Mutations in a nanobody designed against a Rhodobacterales DUF1127 protein

The target is a DUF1127 domain-containing protein from Rhodobacterales. The sequence used, which may be one domain of the protein, is: MANMNTLAPHVSGSTFGQVIIDTIADLRDRRAQRAVYRRVYNELSAMGPRELADIGISRNNIAEIAKQSAYGL

The site consists of helical surfaces and the loops between them, where a hydrophobic patch is bordered by charged side chains and exposed backbone. The binder is a 113-residue nanobody (VHH) with the starting sequence: EVQLVESGGGVVQPGGSLRLSCVASRIPSGLLFAAWYRQTPGNQRDWLATIVILGAAFYADSVKGRFTVSRDNAKNTVYLQMNSLRPEDTALYYCRDGKKPYWGQGTLVTVSS

Both chains are numbered sequentially, without an antibody numbering scheme. Nothing here is measured in a laboratory: the structures are predicted, and each effect is judged from the computed interface.

At the start, binder Phe33 in CDR1 rests on target Val40, Glu43 and Leu44, with its neighbour Leu32 against target Arg39 and Glu43. In CDR2, Leu54, Ala56 and Phe58 meet target Val36, Gln68 and Ile65, respectively. Framework Tyr37 hydrogen-bonds to the backbone of target Asp54, and framework Trp47 and CDR2 Thr50 to that of target Ile55. Lys99 in CDR3 forms a salt bridge with target Glu43. Each mutant is made from, and compared with, the best design so far, called the parent sequence.

K99L is predicted to bind far worse. Leucine cannot keep the salt bridge from binder Lys99 to target Glu43, and the mutant has no reliable modelled position on the target. In this background, the lost charge pair seems to go uncompensated.

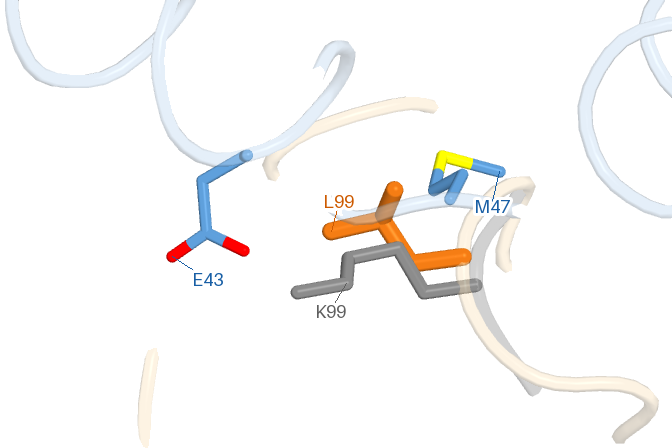
K99L overlaid on the parent's pose near target Glu43 and Met47, with the old side chain in gray, the new one in orange and target residues in blue. Dashes in these pictures mark polar contacts in a single prediction; the text counts only contacts that most of the models share.

V52L+L54Y+F58R+R96G is a poorer predicted binder. It enlarges binder Val52 and Leu54, puts a charge where Phe58 meets target Ile65, and removes a side chain that grazes target Asp54 and Ile55. The new contacts are uncertain, and the loss cannot be assigned to one mutation.

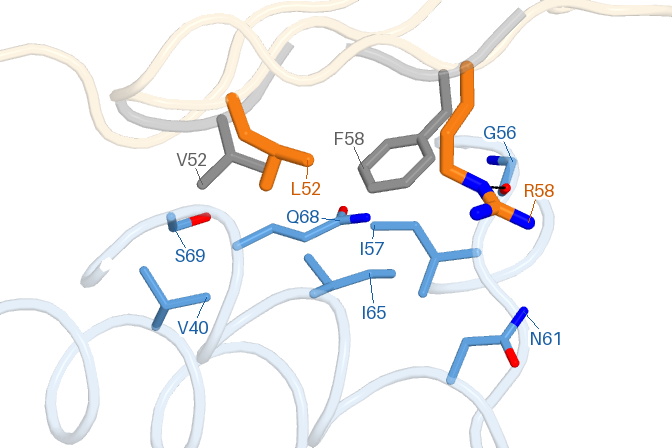
F58R and V52L with target Val40, Ile57, Ile65 and nearby residues.

V52L alone also ranks lower. Binder Val52 lightly touches target Val40, Ile65 and Ser69, and leucine reaches one carbon farther. The placement of the mutant is doubtful, but one reading is that this space suits the compact valine better.

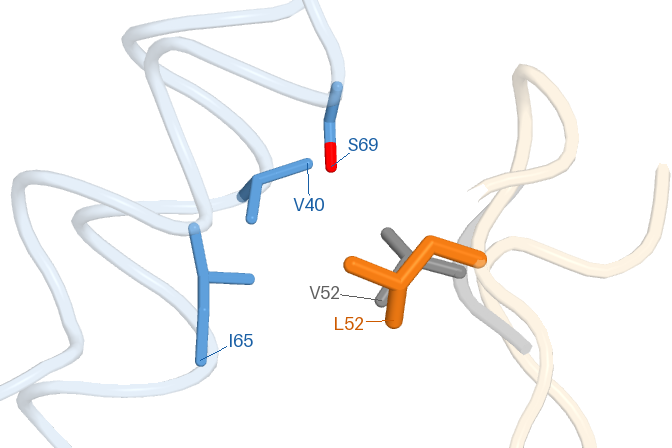
V52L among target Val40, Ile65 and Ser69.

With L32A+F33L+V52F+G55D, predicted binding is greatly reduced. Two CDR1 side chains that cover the target helix from Arg39 to Leu44 shrink, binder position 52 gains a ring, and a charge replaces binder Gly55, which has no stable contact. Lost coverage and crowding could both contribute, although no dependable structure shows either.

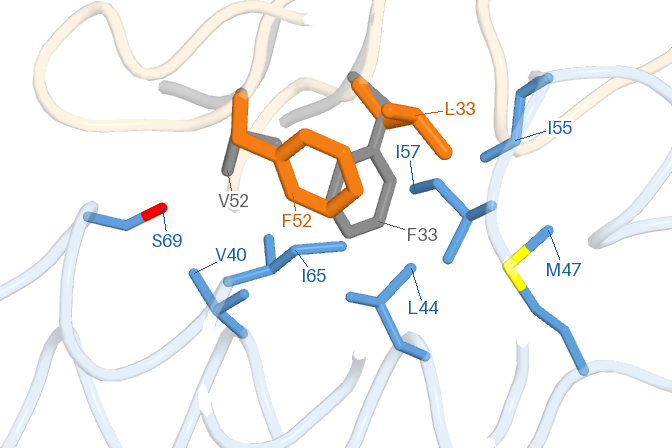
V52F and F33L overlaid on the parent's pose, with target residues including Val40, Leu44 and Ile65.

S29A+F58Y+R96S is predicted to be harmful. Binder Ser29 only brushes target Arg39, as binder Arg96 does target Asp54 and Ile55, while F58Y adds a hydroxyl to the ring lying on target Ile65. With the mutant's docking unresolved, these contacts do not identify a cause.

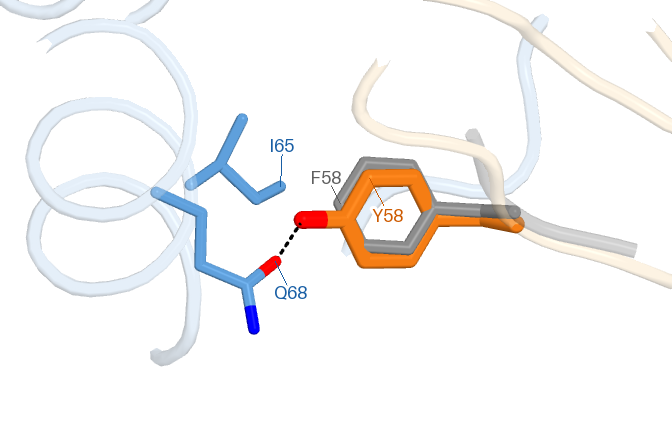
F58Y beside target Ile65 and Gln68.

S29F leaves predicted binding essentially unchanged and is not carried forward. The serine makes marginal contact with target Arg39, and the phenylalanine finds no lasting partner. Binder position 29 appears peripheral enough to accept a large ring without profiting from it.

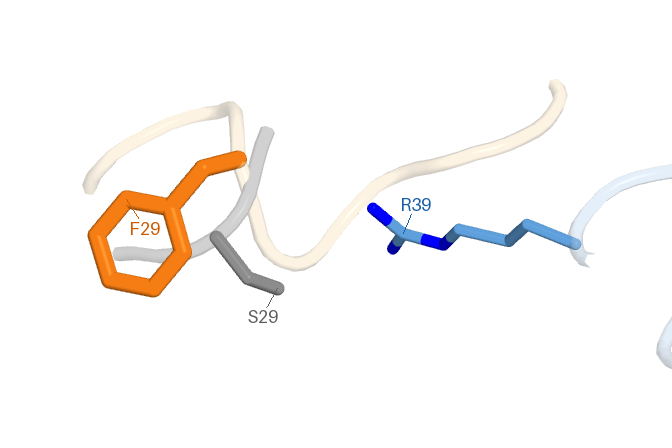
S29F shown with target Arg39.

L32E+V52M+A56S is predicted to bind worse. It places an acid near target Arg39 and Glu43, lengthens binder residue 52, and adds a hydroxyl where binder Ala56 meets target Gln68. No clear arrangement emerges. A penalty for the longer methionine would agree with V52L, but the three effects are not separated.

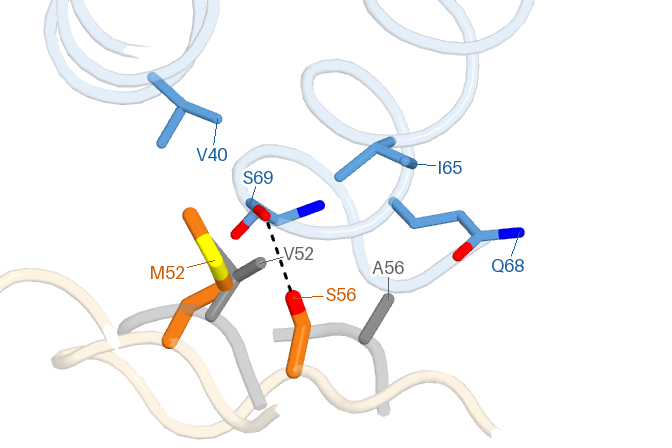
A56S and V52M with target Val40, Ile65, Gln68 and Ser69.

S29K+L32I+F33R+V52T ranks far lower. The sharpest chemical change replaces binder Phe33, which covers target Val40 and Leu44, with arginine. Burying a charge on these nonpolar residues is plausibly costly, though three other mutations accompany it and the resulting geometry is unreliable.

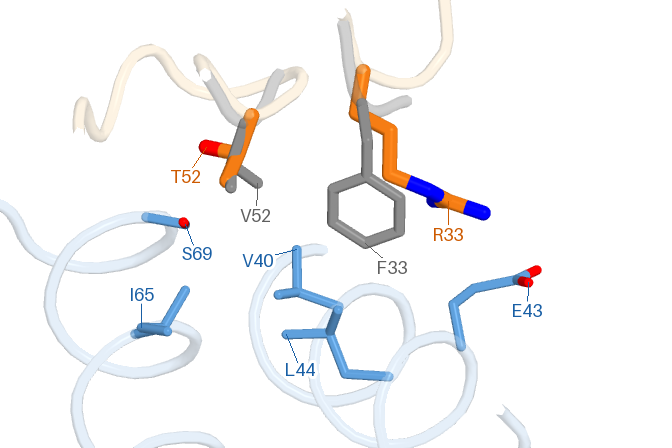
F33R and V52T overlaid on the parent's pose, with target Val40, Glu43, Leu44, Ile65 and Ser69.

T50V is a much poorer predicted binder. Valine has nearly the shape of threonine but carries a methyl in place of the hydroxyl, so its side chain cannot keep the hydrogen bond to the backbone of target Ile55. The mutant finds no settled binding mode. Because so little else changes, the result suggests that this bond is an important anchor.

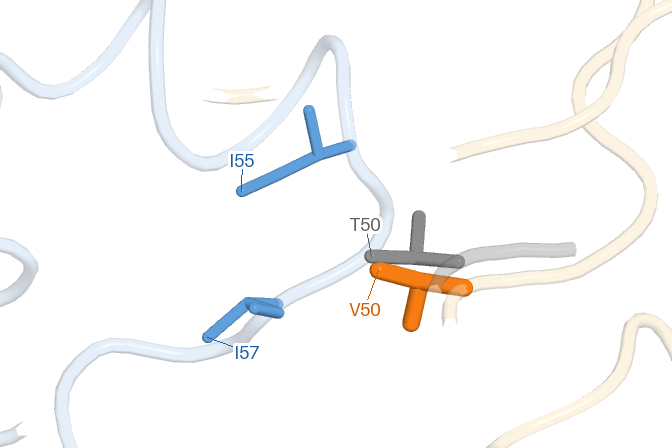
T50V beside target Ile55 and Ile57.

L54G+A56V+K99L is predicted to bind better and becomes the parent sequence. Binder Val56 lies against both Gln68 and Ser69 of the target, where alanine reached only Gln68. Binder Gly54 gives up the contact with target Val36 and just reaches target Ser69. Binder Leu99 exchanges the salt bridge for light contact with target Glu43 and Met47. Elsewhere, binder Phe33 extends onto target Met47, and binder Tyr37 loses its packing against target Asp54.

Since K99L alone is predicted to be very harmful, its effect evidently depends on context. Broader contact from valine or added flexibility from glycine may let the nanobody settle in a way that no longer needs the salt bridge, but neither is tested alone.

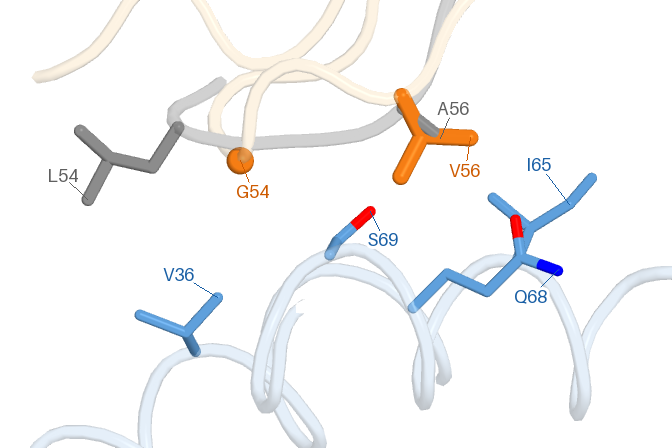
A56V and L54G with target Val36, Ile65, Gln68 and Ser69.

On the new parent sequence, L32V+F33K+L99H sharply reduces predicted binding. Lysine replaces the ring that now spans target Val40, Glu43, Leu44 and Met47, and two binder leucines near target Glu43 become smaller or more polar. The new contacts cannot be trusted, but loss of hydrophobic cover is a reasonable inference.

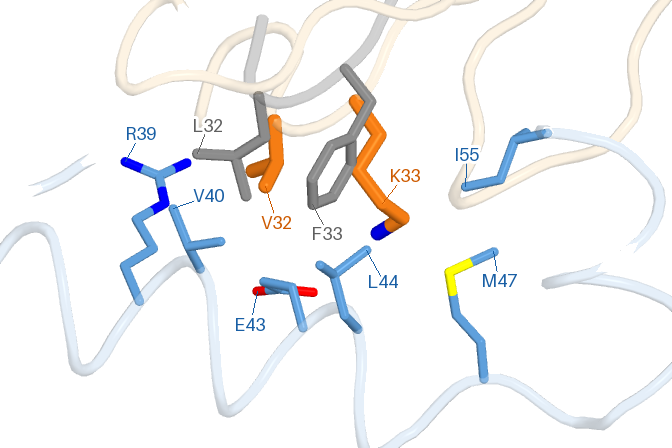
F33K and L32V with target Arg39, Val40, Glu43, Leu44, Met47 and Ile55.

V52L, repeated in this background, is predicted to be strongly harmful. Binder Val52 now sits firmly against target Val40, and the leucine mutant again lacks a well-defined placement. The closer fit may leave even less room for an extra carbon, which would account for the larger penalty.

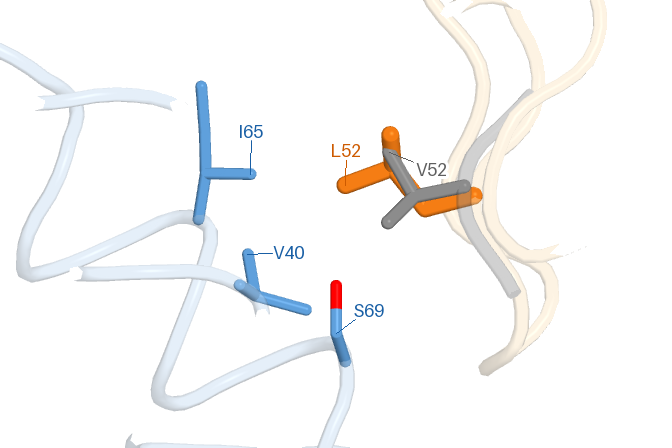
V52L shown with target Val40, Ile65 and Ser69.

G30V+A35G+I53P ranks far below the parent sequence. All three original residues make only glancing contacts: binder Gly30 with target Arg39, Ala35 with target Ile55, and Ile53 with target Val36, Arg39 and Val40. These hardly explain so large a loss, and the mutant's own contacts are unresolved. Each mutation adds or removes a glycine or proline, so altered backbone shape may be responsible.

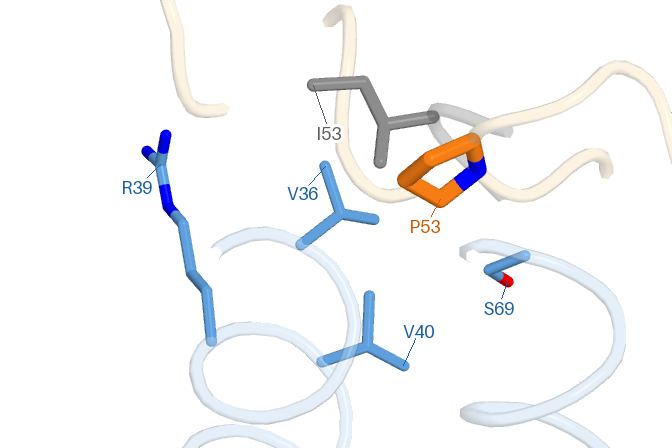
I53P near target Val36, Arg39, Val40 and Ser69.

L32I+F33K+G54R+F58Y is predicted to bind much worse. A positive charge again replaces binder Phe33, a bulky arginine replaces the glycine near target Ser69, and the ring on target Ile57 and Ile65 gains a hydroxyl. No credible complex is obtained. The result matches the other mutants lacking Phe33, though none isolates that position.

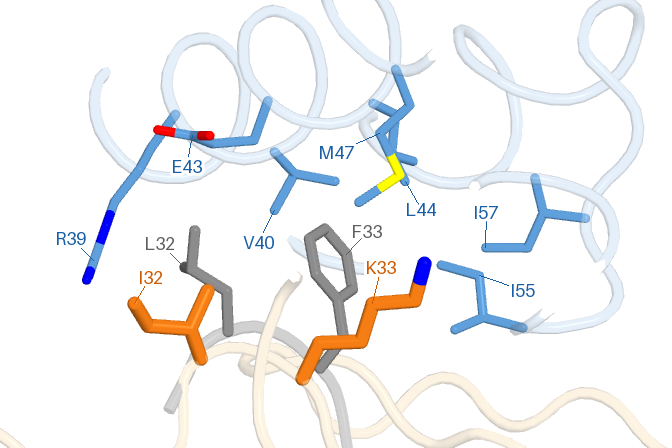
F33K and L32I overlaid on the parent's pose, with target residues including Arg39, Val40, Glu43 and Leu44.

F58Q improves predicted binding and is kept in the parent sequence. The phenylalanine presses on target Ile57 and Ile65, whereas the glutamine only skims these two and target Gly56. Meanwhile, binder Tyr37 regains its packing against target Asp54. Lighter local contact does not itself explain the gain, but the slimmer, flexible side chain may let the neighbouring framework sit more comfortably.

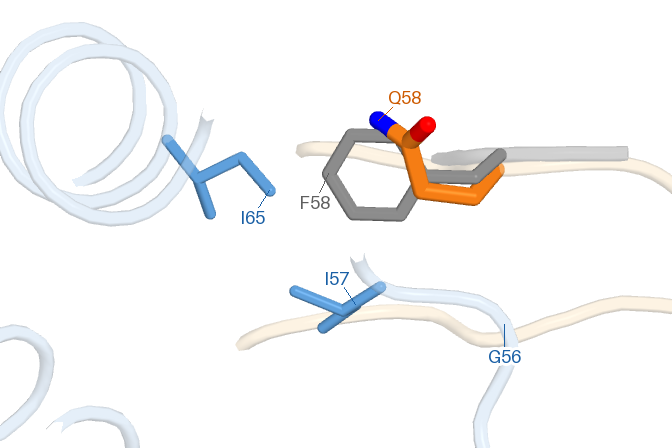
F58Q beside target Gly56, Ile57 and Ile65.

P28D+L32E+G98V+P101D is a better predicted binder, and all four mutations are retained. Binder Glu32 forms a salt bridge with target Arg39, replacing the nonpolar contact of leucine with target Arg39 and Glu43. Binder Val98 rests on target Ile55, where glycine scarcely reached that residue and target Met47. Binder positions 28 and 101 make no persistent contact before or after. Binder Ile53 gains packing on target Val40 as binder Val52 loses it, while binder Phe33 and Tyr37 lose packing on target Met47 and Asp54, respectively.

The new charge pair and the added hydrophobic contact are plausible sources of the gain, but neither is isolated. L32E also occurs in the lower-ranking L32E+V52M+A56S, so it does not guarantee improvement.

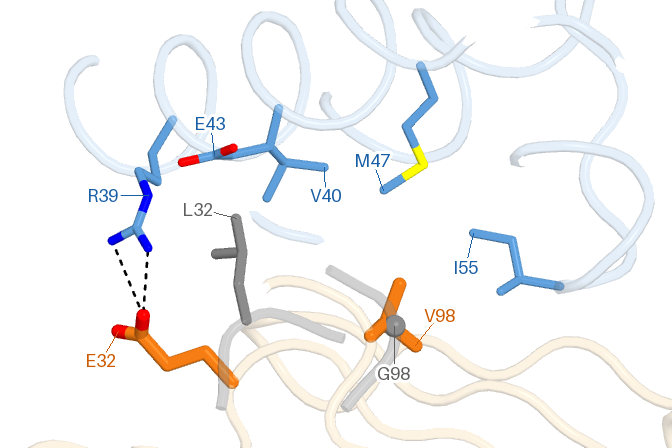
L32E and G98V with target Arg39, Val40, Glu43, Met47 and Ile55.

This mutant is the best design overall. It carries P28D+L32E+L54G+A56V+F58Q+G98V+K99L+P101D, has a confidently modelled interface, and is predicted to bind far better than the starting nanobody. Its sequence is: EVQLVESGGGVVQPGGSLRLSCVASRIDSGLEFAAWYRQTPGNQRDWLATIVIGGVAQYADSVKGRFTVSRDNAKNTVYLQMNSLRPEDTALYYCRDVLKDYWGQGTLVTVSS

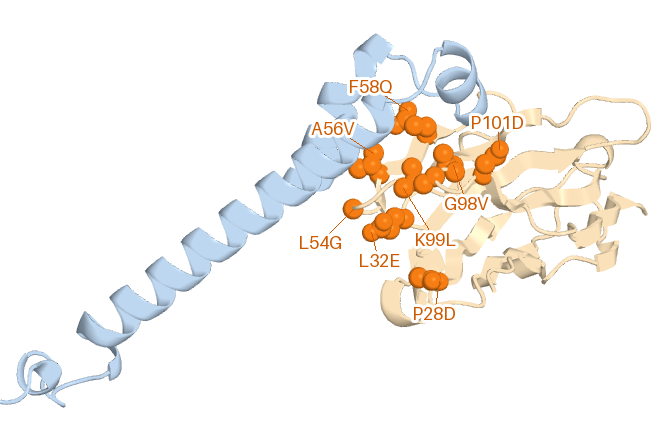
The whole final complex, with the target in pale blue, the binder in pale orange and the side chains that differ from the start as orange spheres.

For this target, the predictions favor a hydrophobic centre held in place by hydrogen bonds to exposed backbone. An aromatic ring at binder position 33 covers target Val40, Glu43 and Leu44. Binder Tyr37, Trp47 and Thr50 bond to the backbone of target Asp54 and Ile55, with the most direct evidence supporting the hydroxyl at position 50. Binder Trp47, Thr50 and Val98 also gather around target Ile55, while binder Ile53 lies across target Val36, Arg39 and Val40 and makes a backbone hydrogen bond to target Ser69.

Around this centre, the predictions favor glutamine over phenylalanine at binder position 58, next to target Ile65. As parts of combinations, they also favor a binder with glutamate at 32 facing target Arg39, glycine at 54, and valine at 56 against target Gln68 and Ser69. Leucine at binder position 99, beside target Glu43, is supported only together with L54G+A56V. The changes to avoid in the binder are removing the hydroxyl of Thr50, enlarging Val52 and making K99L on its own. On the less direct evidence of combined mutations, the predictions also disfavor replacing Phe33, whether with leucine or a positive charge, and placing proline at position 53.